Scientist: The target is a hemerythrin-like domain-containing protein from Bacteria division WOR-3, possibly a single domain of it.

Target sequence: MGRSSKQVQELIDHLHSEHNELQQALAGVRPRSFRAGEGPARLRRVRELLRRHISRERERLYPPLEAAARENAELADRLRLLGDDLRIVSDLAEEFVNKYTAKETAESLALGNARLIEFATDHGALLTILRIRLRREEEQLFPLYSALIRN

Starting minibinder: MSVEEKVEKYIKRIKKKFKEIKEIAGDDDDDDDFIIYIILKLKFLKKSDKENFSEMVDDFFDFLEDYLEDIIEELKKNNSKKKKKKSKKKKK

Here is the predicted structure of the unmutated complex.
Amino acid sequence: MGRSSKQVQELIDHLHSEHNELQQALAGVRPRSFRAGEGPARLRRVRELLRRHISRERERLYPPLEAAARENAELADRLRLLGDDLRIVSDLAEEFVNKYTAKETAESLALGNARLIEFATDHGALLTILRIRLRREEEQLFPLYSALIRN
Amino acid sequence: MSVEEKVEKYIKRIKKKFKEIKEIAGDDDDDDDFIIYIILKLKFLKKSDKENFSEMVDDFFDFLEDYLEDIIEELKKNNSKKKKKKSKKKKK
């Protein structure tokens, strides 16, 4: 295996690890986290993990793909759609974190009352969308990168 | 089974869990408001990804039902502890 192939695998393995960490961090935010006073901090951690992951993809993954896309319209279209997915997930996660780190909302959840079902519904929807989008990256984006570098 | 039939089945199960929560908590929050909120969220999920909507319905309700079971379990524990050994500690 050449040096380029080893570097590609190391990046892809790291991105998979970030996907797992992000999903676990999001799934781990429960109403009991808010009763323990840890809810907002855990949500800020989720935001940090997501922003860091997006930044890594934009800095390490996308530049060579975008360079190749200048001569390949089909690749350019695929990258645009995958980038739109990433933007959508980022916006939804930011909205969710903003909503449930707001002082009044976090305090309501800490009391274990009327916001529990609203939180579960919002949280479940975000987790569902995140899983589908991250899987699409693993099935489409990562192989495009791997194929590009091996050629 | 159509996606609409799956949603109806899930909603019936969620309503049963809402009823159980309401009985344990002594809460009379309107279940219809929560059901409407869930339906609006499902419409959002469908708009976000029509091709994967059926899978998203299964994921979403699996998570939501698990969440509601955790709430029910927590409420049952709290009621049992309050009834059993919660003597008056308050002194004047």

Colleague: Every structure and binding outcome here is computed, not measured.

Scientist: What happens with Met56 to Gln and Asp59 to Trp, in the binder's third helix?

Colleague: The pair is computed to be unfavorable. Gln56 hydrogen-bonds to target Arg131 but gives up methionine's contact with Thr128, while Trp59 spreads across target Leu127, Thr128 and Arg131. Binder Asp49 also loses its salt bridge to target Arg136. The new contacts may not repay those losses, and the starting design remains our template.

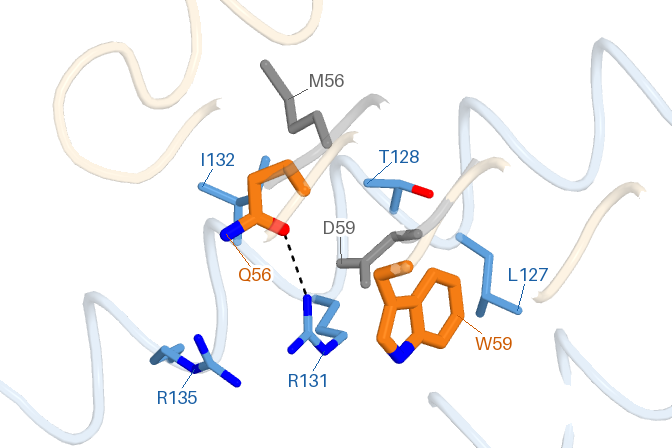
Met56 to Gln and Asp59 to Trp near target Thr128 and Arg131, with old side chains gray, new ones orange and target residues blue. In every panel, a dashed line is a polar contact in that particular model; some don't hold up in repeat predictions, and the text doesn't count them.

Scientist: And Lys41 to Arg in the second helix, with Asp49 to Asn in the following loop?

Colleague: That is a large predicted loss. Arg41 keeps the salt bridge to target Asp122 but loses lysine's contact with Ala125. Neutral Asn49 cannot form aspartate's salt bridges to target Arg133 and Arg136. The missing charge is a plausible cause, though the replacements aren't separated.

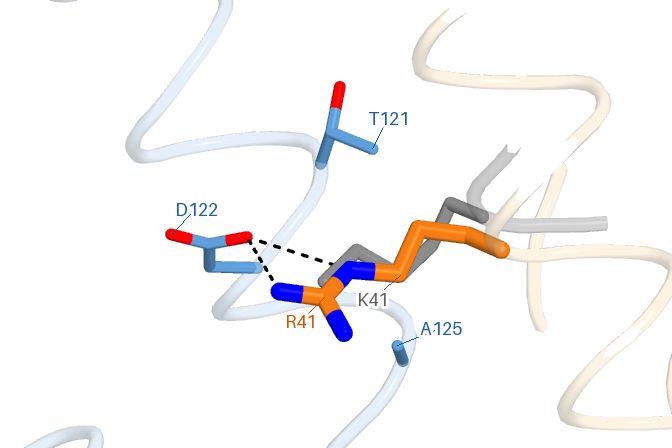
Lys41 to Arg beside target Thr121, Asp122 and Ala125.

Scientist: What about Ile38 to Glu with Phe60 to Pro?

Colleague: They are expected to hurt badly, and the complex can't be modelled reliably. Ile38 only grazes target Thr121, but Phe60 lies against Thr121, Gly124 and Ala125. Proline probably both removes that cover and distorts the third helix, though the glutamate may contribute.

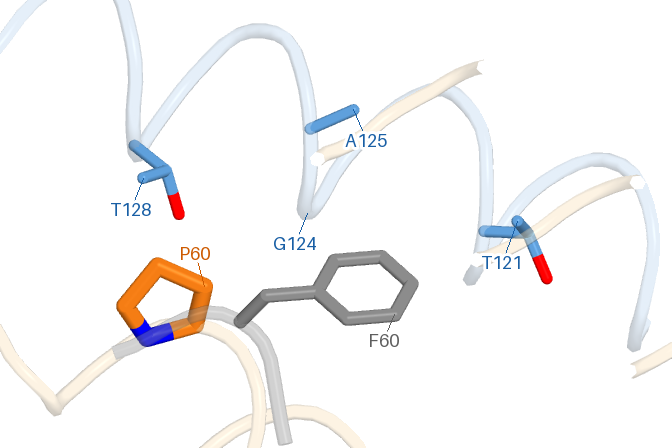
Phe60 to Pro, overlaid on the template's pose, near target Thr121, Gly124 and Ala125.

Scientist: Suppose the step is Glu55 to Arg and Phe63 to Asn.

Colleague: Predicted binding is about level. Arg55 still touches target Ile132, but puts a positive charge near Arg135 in place of a salt bridge. Asn63 trades phenylalanine's contact with target Leu127 for a hydrogen bond to His123. These effects may cancel, and the template stays.

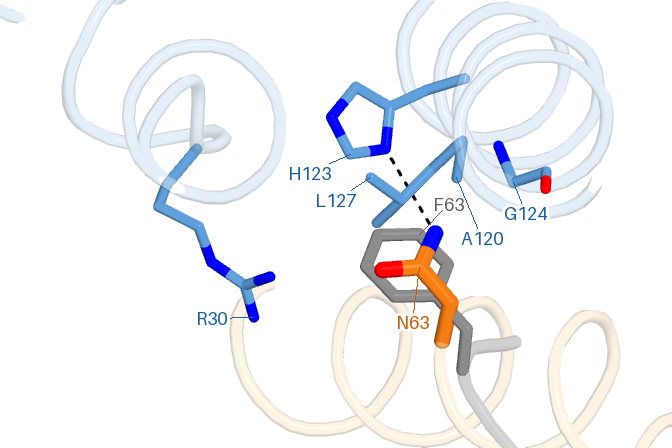
Phe63 to Asn near target His123, Gly124 and Leu127.

Scientist: How do Phe18 to Leu, in the first helix, and Asp70 to Glu, in the third, fare?

Colleague: They give a predicted gain and enter the template. Leu18 rests against target Ile117, as phenylalanine does. Glu70 keeps the salt bridge to target Arg30, adds another to Arg32 and touches Pro31. Its longer reach into this basic patch is the likelier explanation, although neither replacement appears alone.

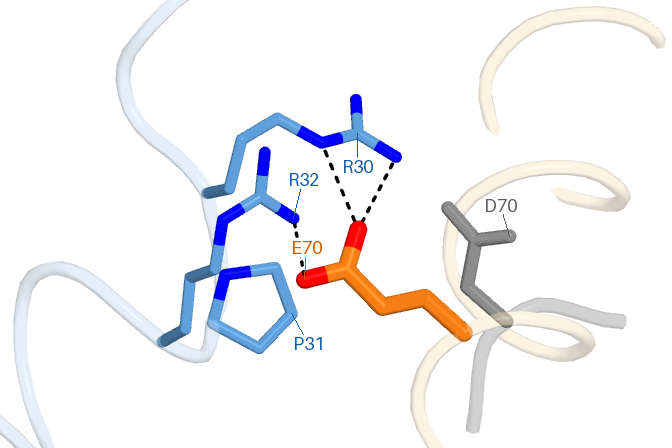
Asp70 to Glu beside target Arg30, Pro31 and Arg32.

Scientist: From there, what do Leu45 to Phe and Tyr67 to Asn do?

Colleague: They make a better predicted binder, so both are carried forward. Phe45 retains leucine's contacts with target Ala125 and Ile129 and extends to Thr128. Asn67 gives up tyrosine's contacts with target Val29 and Phe119, but hydrogen-bonds to Arg30, His123 and the Ala120 backbone. Broader nonpolar cover and a compact polar group could both contribute.

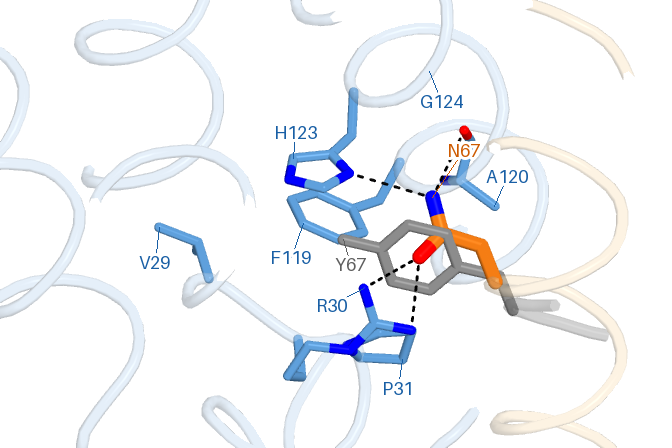
Tyr67 to Asn among target Arg30, Ala120 and His123.

Scientist: Next, Ile38 to His with Glu55 to Tyr?

Colleague: The combination is computed to be strongly unfavorable. His38 reaches target Thr121, Asp122 and Ala125, but binder Lys41 loses contact with Thr121 and Ala125, which suggests crowding. Tyr55 loses both target Ile132 and the Arg135 salt bridge. Since Arg55 also lacks that bridge in a level step, crowding or the lost Ile132 contact seems more likely.

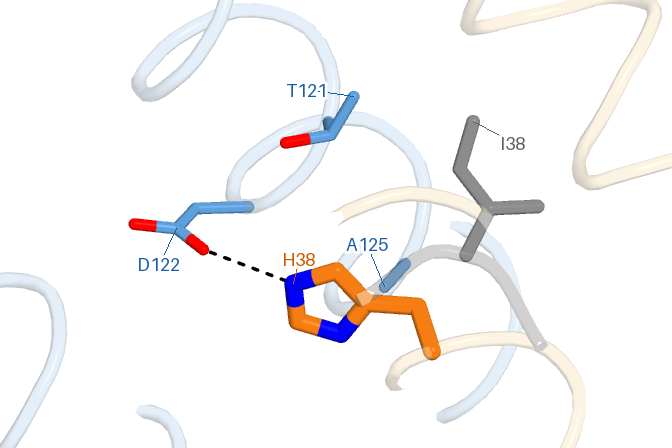
Ile38 to His near target Thr121, Asp122 and Ala125, with the old binder overlaid on the new pose.

Scientist: And Lys47 to Arg with Glu74 to Met?

Colleague: The prediction hardly moves, so neither is kept. Position 47 makes no lasting contact either way. Met74 exchanges a salt bridge to target Arg32 for nonpolar contact with Pro31 and Arg32, apparently an even trade.

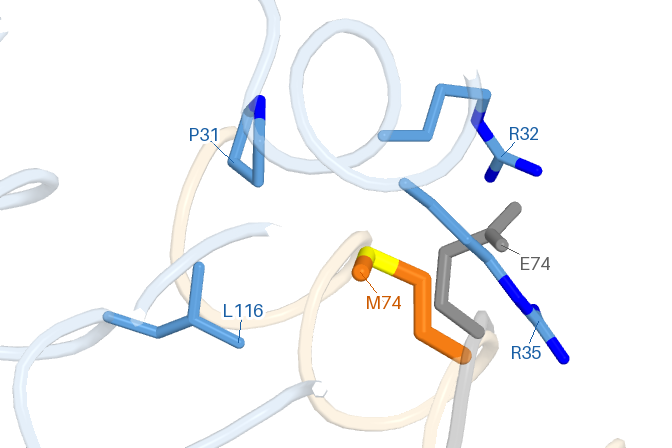
Glu74 to Met beside target Pro31 and Arg32.

Scientist: What if Glu74 to Met comes with Asp62 to Gly?

Colleague: Computed binding is essentially unchanged, as is the template. Position 62 stays off the interface, and Met74 now also touches target Arg35. Binder Asp66 and Glu73 lose salt bridges to target Arg30 and Arg32, suggesting that this patch has some to spare.

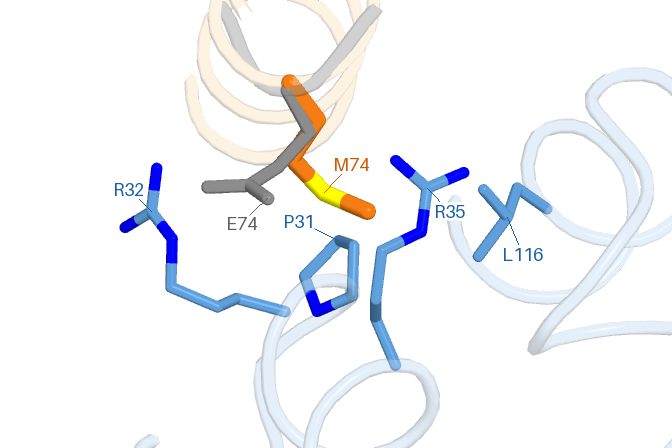
Glu74 to Met near target Pro31, Arg32 and Arg35.

Scientist: How about Ile11 to Thr and Leu64 to Met?

Colleague: They are predicted to be neutral and aren't adopted. Position 11, in the first helix, doesn't engage the target. Met64 covers target Ala120 and Thr121 just as leucine does, so either flexible hydrophobic chain seems to fit.

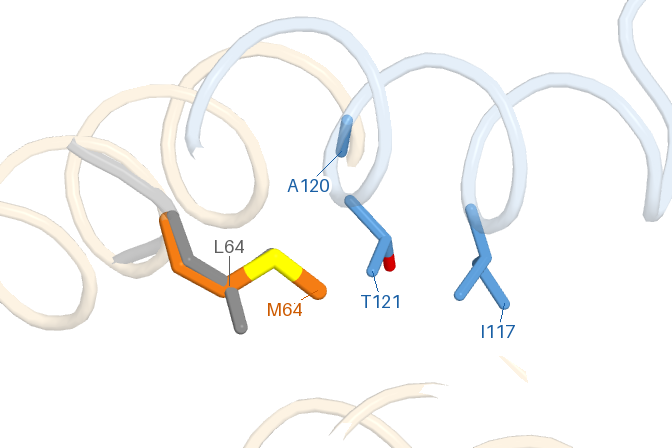
Leu64 to Met against target Ala120 and Thr121.

Scientist: Then Asn52 to Thr, in the loop, with Lys77 to Glu?

Colleague: No real change is expected, and the template holds. Thr52 preserves asparagine's contact with target Ile132, while position 77 finds no partner with either charge. Binder Glu73 and Glu74 lose their salt bridges to target Arg32 at little apparent cost.

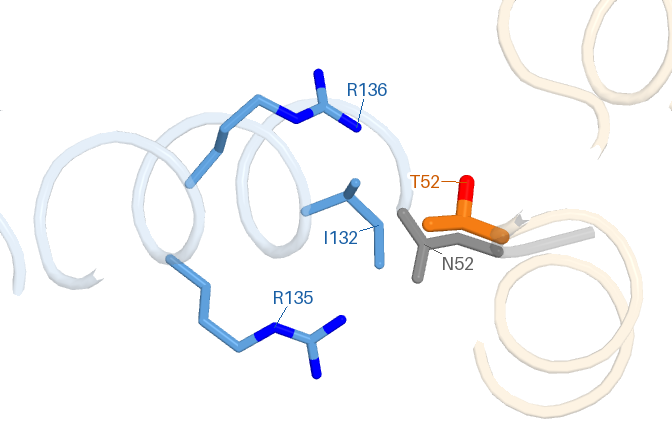
Asn52 to Thr next to target Ile132.

Scientist: What comes of Lys41 to Pro with Glu70 to Asp?

Colleague: That step is expected to hurt. Pro41 touches only target Ala125, losing Thr121 and the Asp122 salt bridge, and may bend the second helix. Binder Tyr37 also lets go of target Asp122. The shorter Asp70 keeps its salt bridge to target Arg32 but loses the one to Arg30. Either replacement could be responsible.

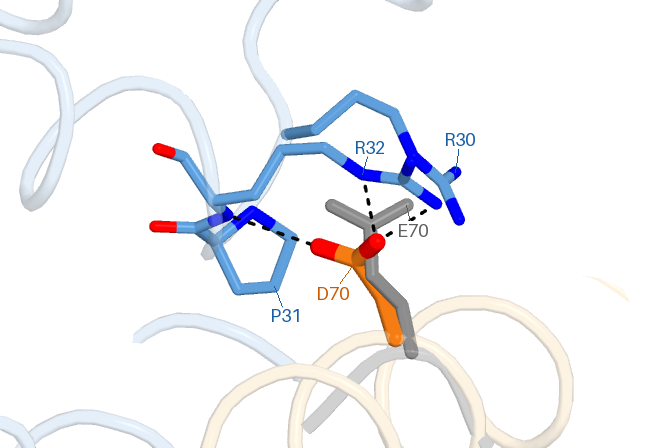
Glu70 to Asp beside target Arg30, Pro31 and Arg32.

Scientist: And Lys41 to Met together with Phe45 to His?

Colleague: The result is a poorer predicted binder. Met41 retains only target Ala125 and offers Asp122 no polar partner. His45 still meets target Ile129, but leaves Ala125 and Thr128. I infer that losing the charge pair, the nonpolar cover or both loosens the second helix's hold.

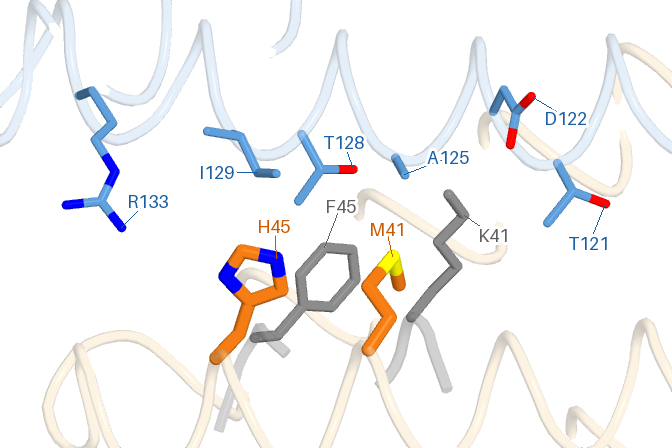
Lys41 to Met and Phe45 to His near target Asp122, Ala125, Thr128 and Ile129.

Scientist: What does Glu74 to Met do alongside Lys81 to Arg?

Colleague: It amounts to a predicted tie, leaving the template in place. Met74 again swaps its charge pairing for contact with target Pro31 and Arg32. Arg81, unlike the lysine, comes near the like-charged target Arg35, without an evident penalty.

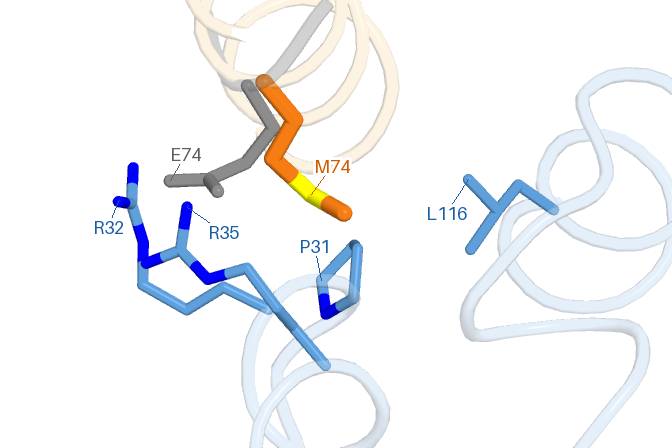
Glu74 to Met near target Pro31, Arg32 and Arg35.

Scientist: How about Lys41 to Trp with Phe63 to His?

Colleague: This is computed to make little difference, so it isn't retained. Trp41 replaces the salt bridge with a hydrogen bond to target Asp122, keeps Ala125 and reaches Ile129. His63 keeps target Leu127 while shifting from Thr128 to Gly124. Position 41 may therefore manage without charge if it engages both Asp122 and Ala125 on the target.

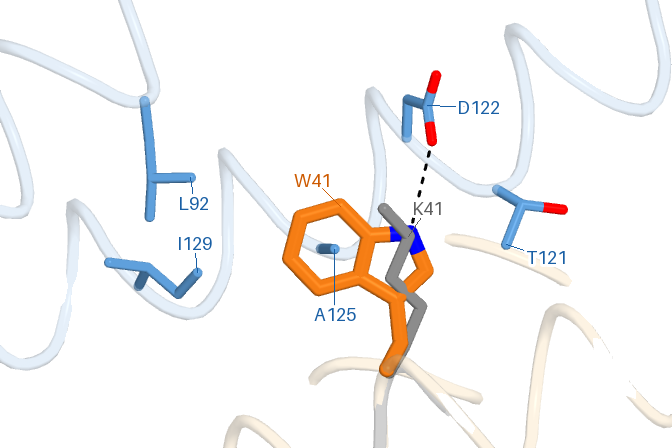
Lys41 to Trp near target Asp122, Ala125 and Ile129.

Scientist: And Leu18 to Ile with Phe34 to Leu?

Colleague: Predicted binding stays much the same, and neither is taken up. Both positions still touch target Ile117, although Leu34 loses phenylalanine's contacts with Ala114 and Glu118. Covering Ile117 may be enough here.

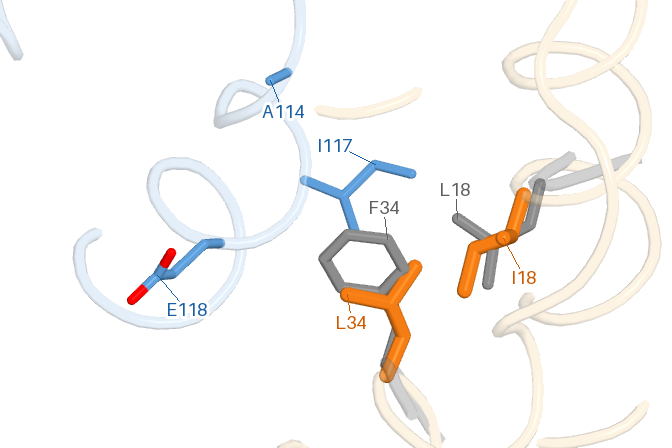
Phe34 to Leu and Leu18 to Ile around target Ala114, Ile117 and Glu118.

Scientist: Which design comes out best overall?

Colleague: The template carrying Phe18 to Leu, Leu45 to Phe, Tyr67 to Asn and Asp70 to Glu. It is a better predicted binder than the start, with a confidently modelled interface.

Final sequence: MSVEEKVEKYIKRIKKKLKEIKEIAGDDDDDDDFIIYIILKLKFFKKSDKENFSEMVDDFFDFLEDNLEEIIEELKKNNSKKKKKKSKKKKK

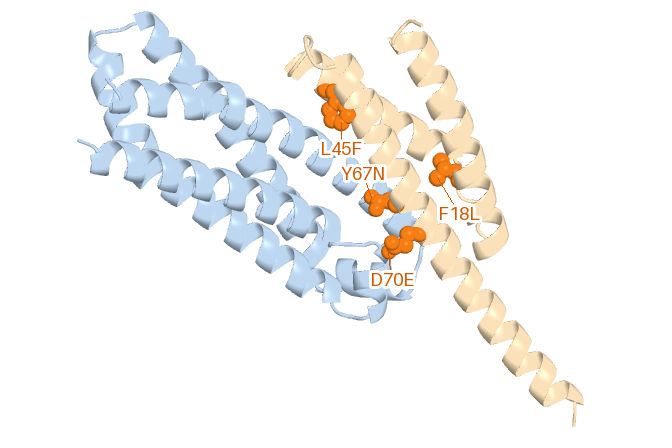
The final complex, with the target pale blue, the binder pale orange and side chains differing from the start as orange spheres.

Scientist: So what does this target want from a binder?

Colleague: The predictions favor hydrophobic cover along the target helix from Ile117 to Ile132, supplied by binder Leu18, Phe34, Phe44, Phe45, Met56, Phe60 and Leu64. Similar nonpolar side chains appear acceptable at 18, 34 and 64. Binder Tyr37 hydrogen-bonds to target Asp122, and position 41 seems to need a side chain that pairs with Asp122 while touching Ala125, as Lys and Trp do.

At the ends of the interface, they favor acids facing arginines: binder Asp49 toward target Arg136, and Glu70 toward Arg30 and Arg32, with Asn67 hydrogen-bonding nearby. Binder positions 52, 63 and 74 look more forgiving.

They argue against proline in the contacting helices, Glu or His at 38, Tyr at 55, polar replacements at 45 or 56, and removing the charge at 49. Each of those comes from a paired replacement, so the individual blame remains an inference.